Interviewer: The surface this nanobody covers is a mostly helical patch on 7,8-dihydroneopterin aldolase from Wohlfahrtiimonas.

The target is: MDTVIIRNLKAEAIIGIYDFERVAKQPVIISLEMAWDNKKPASTEDIADALDYEKVSKSVKALIESSSFQLVETLAETIAEHVLTTYGTQSLYLELKKPNAIDFTDYVGLSMTRTRADYA

The starting nanobody is: QVQLVESGGGLVQPGGSLRLSCAASGFTVDEHVMTWVRQAPGKGPEWIAVIIEEVILIRTDSTKGRFTISRDNAKNTLYLQMTSLKPEDTALYYCAKARDIFDWRSIDYRGPGTQVTVSS

Structure prediction before any mutation:
Amino acid sequence: MDTVIIRNLKAEAIIGIYDFERVAKQPVIISLEMAWDNKKPASTEDIADALDYEKVSKSVKALIESSSFQLVETLAETIAEHVLTTYGTQSLYLELKKPNAIDFTDYVGLSMTRTRADYA
Amino acid sequence: QVQLVESGGGLVQPGGSLRLSCAASGFTVDEHVMTWVRQAPGKGPEWIAVIIEEVILIRTDSTKGRFTISRDNAKNTLYLQMTSLKPEDTALYYCAKARDIFDWRSIDYRGPGTQVTVSS
């Protein structure tokens, strides 16, 4: 299945359980691979047939930057649900990274694969 | 001075529809997390839905597919379109301005609410 890719979308959010995490934003980096039939827009040359990665990126950034969840799992599920229910993609892969969480790592985080049916 | 004023509540039969309005003054609704909350007698408050920029998040599963949050930036007004109303939807409905999504502590202002009563 073809995908549309947003790689390493950078945002800042309140995320985590520690006292210092509750009072200051930290970097959160999101990557999305969203299932999409890229043959159709390629054949029609109609922007309406393409997945609008600019709109997805802007909305995901706004969601992250307005959030204050404790768990990265909750934030990731919230992002996945928003994208799947709003933008017509039927499945996605999501990777969430906290690059500043553990100073002797490049990042920690999670990944998931979700479908629209997961949120029905 | 910040003010939120809800309207559009009332008595409606099961299966009916209502549109609630929340007129805001003193700030612009499109720059903030805006939400609808309901509170039934003897129960705790429930998040119904949140809108921030182009992001819409539905929190209460029982209203999924039946309630739609929207806003009109030109009128500085938030809406809740309710359809297929059930007796368990009977509650005081109010809108609120928050700093963060789904964080009760981040609510800066709320309106006095509008009563919705669903009864035969």
């Amino acid at each position: 299945m073809d995908t549309v890719i947003i790689r390493n979308l950078k945002a800042e959010a309140i995320i985590g359980i520690y006292d210092f995490e509750r009072v200051a934003k930290q970097p959160v980096i999101i990557s999305l691979e969203m299932a999409w039939d890229n043959k159709k827009p390629a054949s029609t040359e109609d922007i309406a047939d393409a997945l609008d990665y600019e709109k997805v990126s802007k909305s995901v950034k706004a969601l992250i930057e307005s959030s204050s969840f404790q768990l990265v799992e909750t934030l990731a599920e919230t992002i996945a649900e928003h994208v799947l229910t709003t933008y017509g993609t039927q499945s996605l892969y999501l990777e969430l990274k906290k690059p500043n969480a553990i100073d002797f790592t490049d990042y920690v985080g999670l990944s998931m694969t979700r479908t629209r049916a997961d949120y029905a | 001075q910040v003010q939120l004023v809800e309207s559009g509540g009332g008595l409606v039969q099961p299966g009916g529809s209502l549109r609630l309005s929340c007129a805001a003054s003193g700030f612009t609704v499109d720059e903030h997390v805006m939400t609808w909350v309901r509170q039934a007698p003897g129960k705790g408050p429930e998040w119904i839905a949140v809108i921030i920029e182009e992001v819409i998040l539905i929190r209460t599963d029982s209203t999924k597919g039946r309630f739609t949050i929207s806003r009109d930036n030109a009128k500085n007004t938030l809406y809740l379109q309710m359809t297929s109303l059930k007796p368990e939807d009977t509650a005081l409905y109010y809108c609120a301005k928050a700093r963060d999504i789904f964080d009760w502590r981040s609510i800066d202002y709320r309106g006095p609410g509008t009563q919705v009563t669903v009864s035969s």

How are substitutions judged?

Designer: Each step is compared with the incumbent, the best design so far. Every structure and outcome is computed, and nothing is measured. Numbering is sequential along each chain, and residues are the binder's unless marked as the target's.

Interviewer: What do Glu53→Leu in CDR2 and Arg105→Asp in CDR3 do?

Designer: Predicted binding is improved, and both enter the incumbent. Leu53 keeps glutamate's contact with target Ala62 and adds target Lys58. Asp105 has no steady partner, but removes a positive charge near target Arg22. Glu54 also gains a hydrogen bond to target Tyr87. Better packing or less repulsion could be responsible.

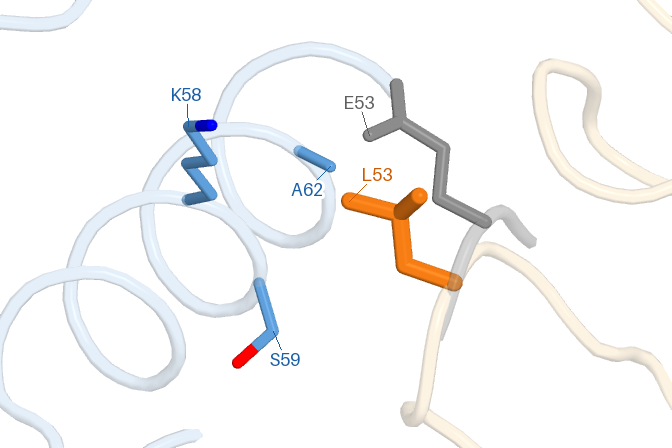
Glu53→Leu beside target Lys58, Ser59 and Ala62, with the old side chain gray, the new orange and the target blue. Throughout, dashed lines are the polar contacts of just the one model drawn; the description keeps to bonds found in a majority of the models.

Interviewer: And Glu54→Arg in CDR2 with Ile101→Ser in CDR3?

Designer: Computed binding goes down sharply. Glu54 loses its salt bridge to target Lys55 and hydrogen bond to target Tyr87, while Ile101's packing and backbone hydrogen bond with target Ser66 disappear. The binder sits differently, with Arg54 against target Thr85. Charge reversal and lost hydrophobic bulk are both plausible causes.

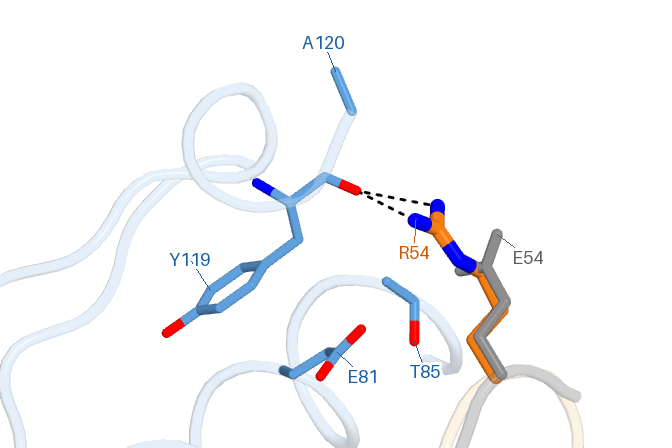
Glu54→Arg near target Thr85 and Tyr119, overlaid in the variant's pose.

Interviewer: What about Glu54→Phe with Ile101→Leu?

Designer: This is a far poorer predicted binder, with no reliable placement. Phenylalanine cannot form glutamate's salt bridge, and leucine branches differently from isoleucine, so either could contribute.

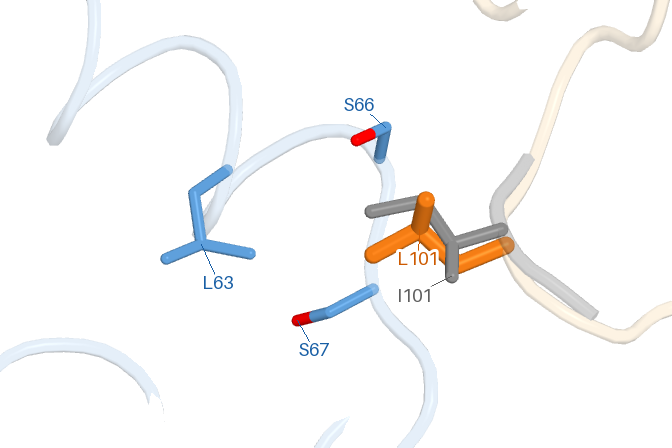
Ile101→Leu near target Leu63, Ser66 and Ser67, overlaid in the incumbent's pose.

Interviewer: Ile52→Met and Leu57→Asp, both in CDR2?

Designer: They are predicted to destabilize the complex greatly. In the incumbent, Ile52 rests on target Ala62 and Leu57 on target Thr78. The variant's position is uncertain, though putting a charge at a packing contact may be costly.

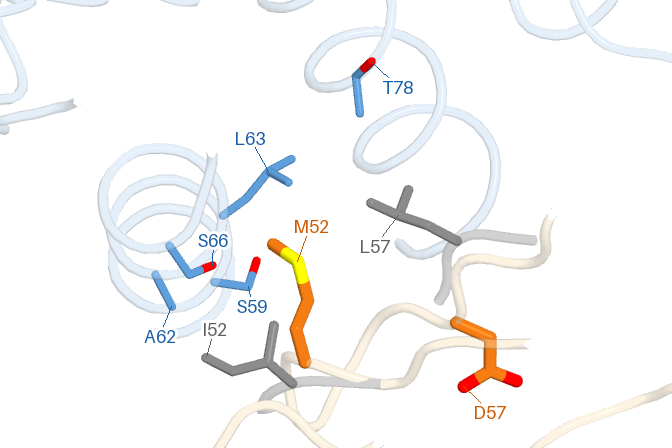
Ile52→Met and Leu57→Asp near target Ala62 and Thr78, overlaid in the incumbent's pose.

Interviewer: How does Ile101→Thr fare alone?

Designer: Predicted binding is greatly reduced, and no convincing arrangement emerges. Threonine keeps isoleucine's branching but is smaller and polar, suggesting that the contact with target Ser66 depends on hydrophobic bulk.

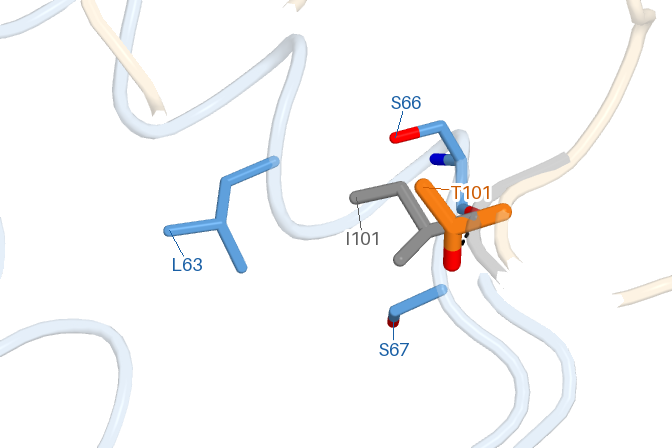
Ile101→Thr beside target Leu63, Ser66 and Ser67.

Interviewer: Glu54→Gly with Val55→Tyr, in CDR2?

Designer: Computed binding falls steeply. Val55 nestles among target Ser59, Leu63 and His82, whereas Tyr55 meets target Phe69, Thr74 and Thr78 in a different pose. Gly54 holds nothing steadily. The ring may be too large, and glycine sacrifices glutamate's polar contacts.

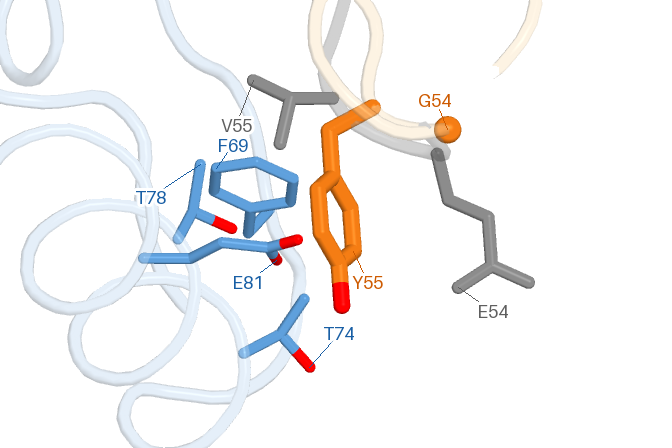
Val55→Tyr and Glu54→Gly with target Phe69, Thr74 and Thr78, overlaid in the variant's pose.

Interviewer: What happens with Leu53→Gly?

Designer: Predicted binding is reduced. Packing against target Lys58 and Ala62 vanishes, as does Glu54's hydrogen bond to target Tyr87. Glycine's flexibility may loosen the surrounding loop.

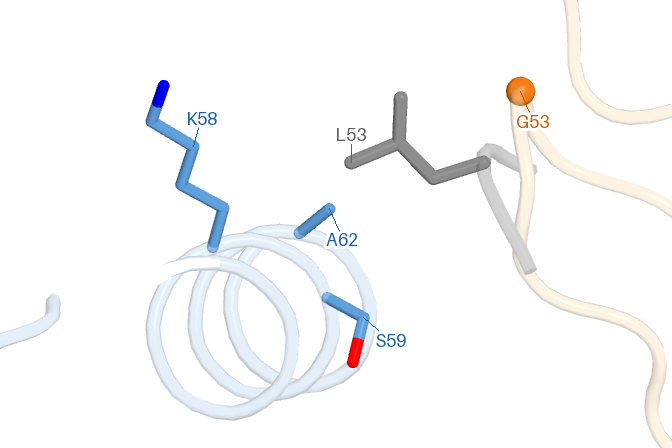
Leu53→Gly beside target Lys58, Ser59 and Ala62.

Interviewer: And Ile101→Asn?

Designer: It makes a much poorer predicted binder, which cannot be placed with confidence. As with threonine, a polar side chain seems unable to replace isoleucine against target Ser66.

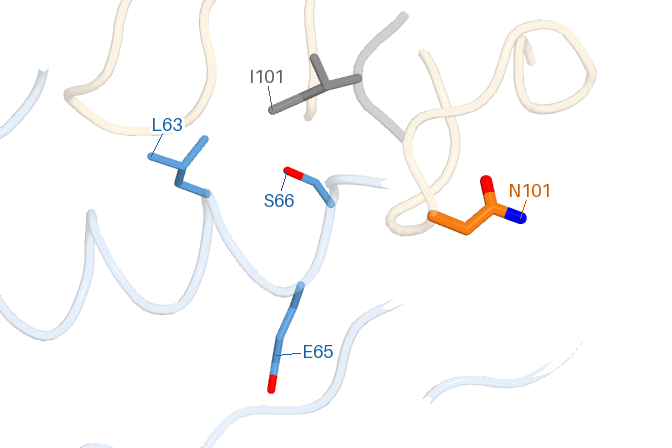
Ile101→Asn near target Leu63, Glu65 and Ser66, overlaid in the incumbent's pose.

Interviewer: Suppose Glu54→Arg accompanies Ile101→Leu?

Designer: Computed binding drops a long way. The binder repositions, with Leu101 against target Leu63 and His82 instead of Ser66, and Arg54 only grazing target Thr74, Thr78 and Glu81. Repulsion from target Lys55 might contribute, but neither substitution is isolated.

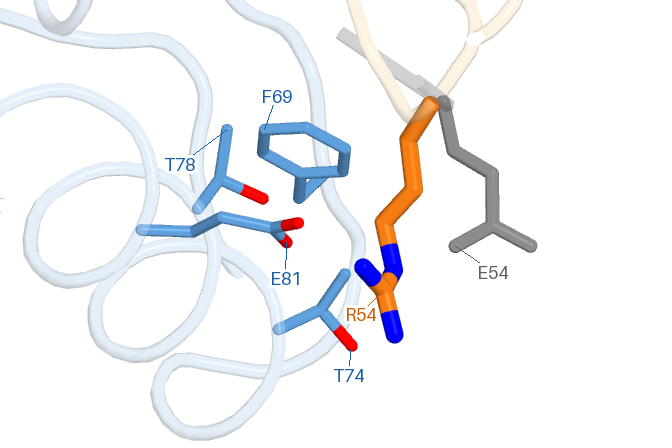
Glu54→Arg near target Thr74, Thr78 and Glu81, overlaid in the variant's pose.

Interviewer: Glu54→Asp with Asp100→His in CDR3?

Designer: Predicted binding is essentially unchanged, so the incumbent stays. The shorter Asp54 keeps the hydrogen bond to target Tyr87 but lacks the salt bridge. His100 lies against target Ser66, Ser67 and Ser68, where aspartate made little contact. Gains and losses may cancel.

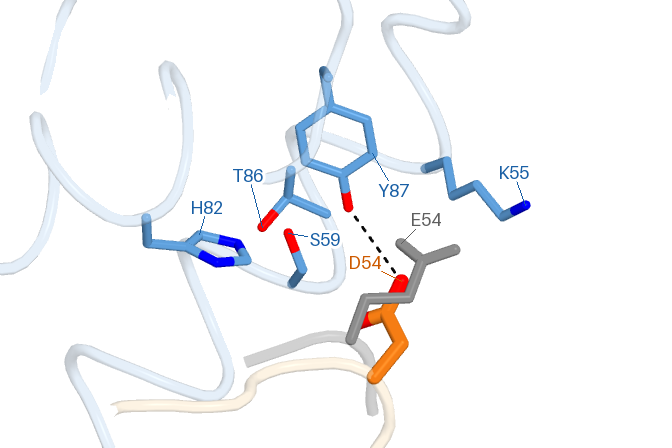
Glu54→Asp beside target Lys55 and Tyr87.

Interviewer: What does Ile52→Val do?

Designer: Computed binding goes down. The shorter side chain touches target Ser66 instead of Ala62, while Leu53 loses target Lys58 and Glu54 loses its hydrogen bond. Isoleucine's extra carbon may help seat CDR2.

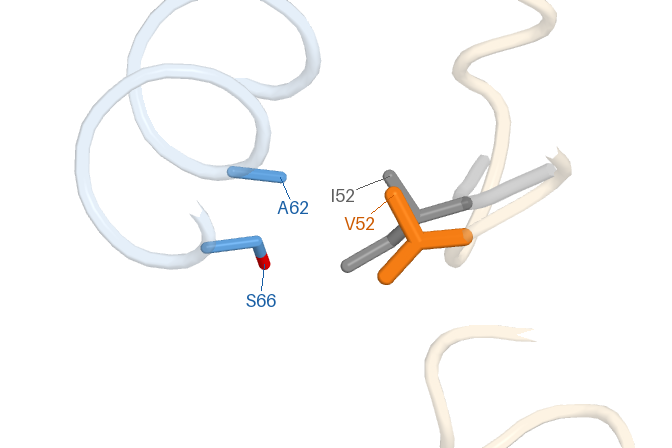
Ile52→Val beside target Ala62 and Ser66.

Interviewer: And Glu54→Asp with Leu57→Ile?

Designer: The pair is predicted to destabilize the complex strongly. Asp54 still bonds to target Tyr87 and Ile57 still meets target Thr78. The salt bridge to target Lys55 goes, but the earlier Asp54 variant tolerates that, so the contacts don't explain so large a drop.

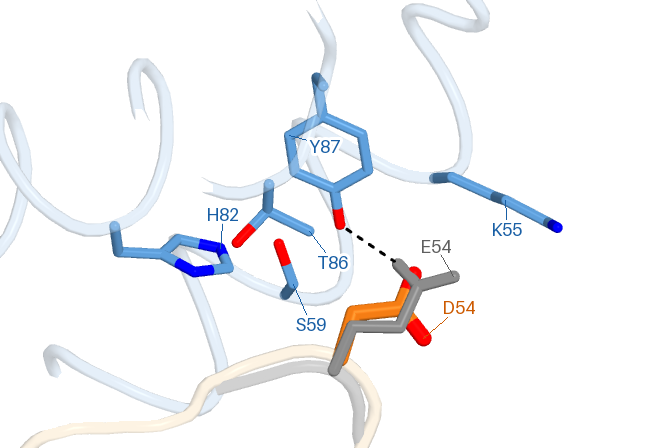
Glu54→Asp with target Lys55, His82 and Tyr87.

Interviewer: How about Asp100→Leu?

Designer: It is a better predicted binder and becomes the incumbent. Aspartate only brushes target Glu65 and Ser66, whereas leucine settles against that serine. Added packing, or removing a negative charge near the target's glutamate, probably outweighs Leu53's lost contact with target Lys58.

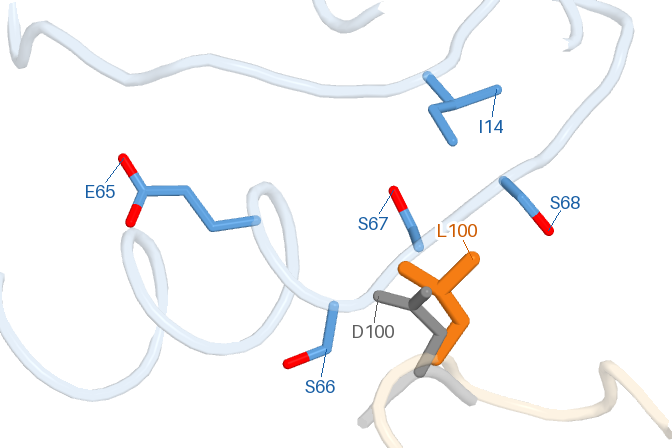
Asp100→Leu beside target Glu65, Ser66 and Ser68.

Interviewer: Val55→Tyr by itself?

Designer: Predicted binding is reduced. Tyrosine keeps target Leu63 and His82 but trades target Ser59 for Thr78, which Leu57 stops touching. The ring may crowd its neighbour.

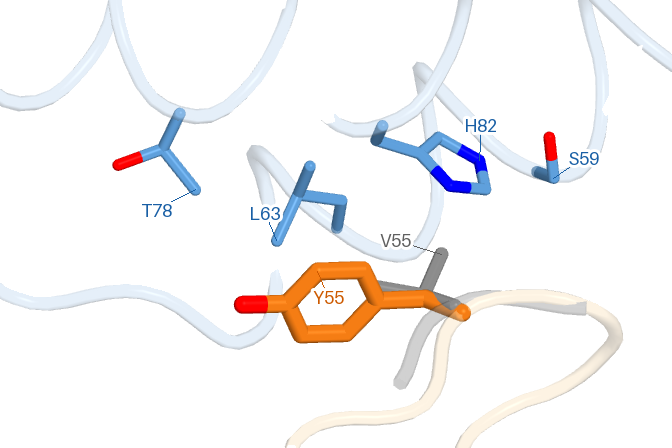
Val55→Tyr among target Ser59, Leu63, Thr78 and His82.

Interviewer: Glu54→Val together with Val55→Phe?

Designer: Computed binding goes down heavily. Val54 cannot supply the hydrogen bond to target Tyr87, and Phe55 merely skims target Ser59 and His82, losing target Leu63. Both losses may matter.

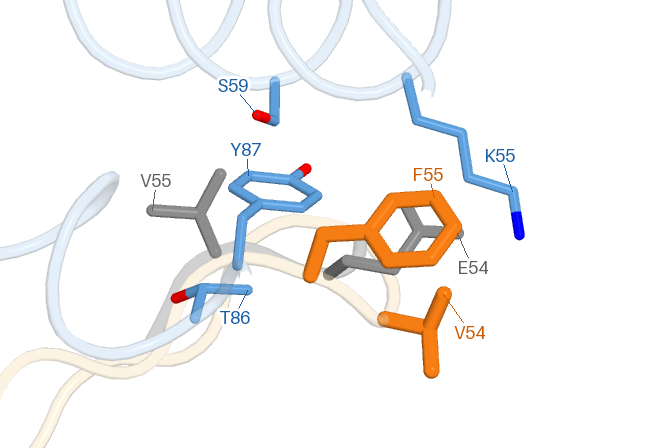
Val55→Phe and Glu54→Val near target Lys55, Ser59 and Tyr87, overlaid in the variant's pose.

Interviewer: What of Met34→Thr in CDR1 with Val55→Ile?

Designer: The result is a far poorer predicted binder. Ile55 keeps valine's partners and adds target Ala62, which Leu53 loses. Neither residue at 34 steadily contacts the target. Crowding at 55 or altered packing within the nanobody is possible, and this step cannot separate them.

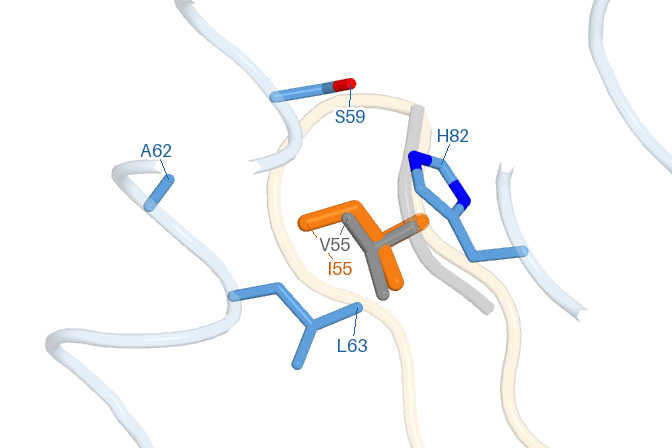
Val55→Ile among target Ser59, Ala62, Leu63 and His82.

Interviewer: And Leu53→Val?

Designer: It is predicted to destabilize the complex. Valine keeps target Ala62 and even adds target Ser59, so the contacts offer no clear reason.

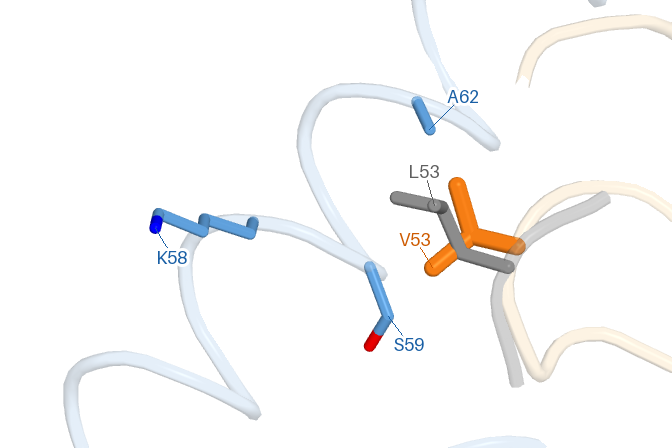
Leu53→Val beside target Lys58, Ser59 and Ala62.

Interviewer: Ile52→Thr with Leu100→Asn?

Designer: Predicted binding is much reduced. Thr52 loses isoleucine's light touch on target Ala62 and Ser66, while Asn100 spreads from target Ser66 to Ser67 and Ser68. The binder shifts, giving up Glu54's hydrogen bond and Leu53's packing. More CDR3 contact apparently cannot compensate for unsettling CDR2.

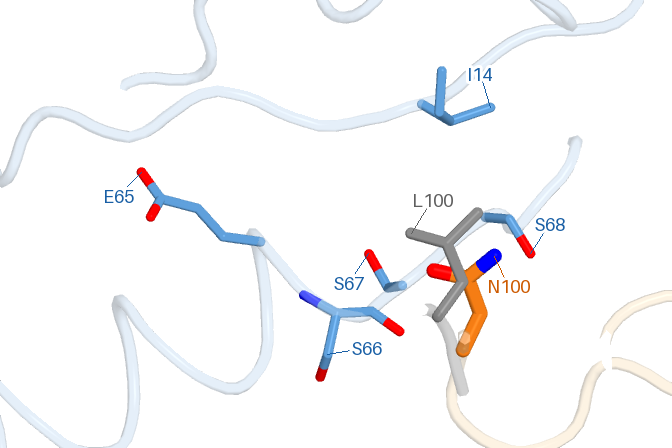
Leu100→Asn beside target Ser66, Ser67 and Ser68.

Interviewer: Which design is best overall?

Designer: The one carrying Glu53→Leu, Asp100→Leu and Arg105→Asp. It is a far better predicted binder than the start, with a confidently modelled interface.

Its sequence is: QVQLVESGGGLVQPGGSLRLSCAASGFTVDEHVMTWVRQAPGKGPEWIAVIILEVILIRTDSTKGRFTISRDNAKNTLYLQMTSLKPEDTALYYCAKARLIFDWDSIDYRGPGTQVTVSS

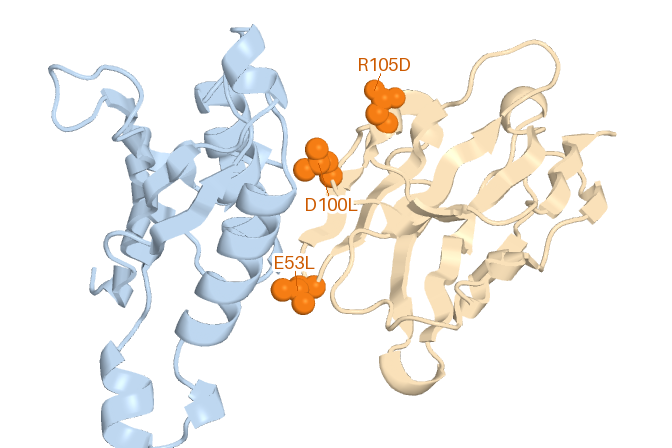
The final complex, with the target pale blue, the binder pale orange and side chains that differ from the start as orange spheres.

Interviewer: What does this target want from a binder?

Designer: The predictions favor a mostly hydrophobic CDR2 against the helices: Leu53 on target Ala62, a compact Val55 among target Ser59, Leu63 and His82, and Leu57 on target Thr78, with Ile52 alongside. An acidic residue at 54 appears useful for bonding to target Tyr87, though 54 and 57 never change alone. In CDR3, they favor Leu100 and Ile101 against target Ser66, and possibly no positive charge at 105. They argue against polar residues at 101, aromatic rings at 55, and smaller side chains at 52 or 53.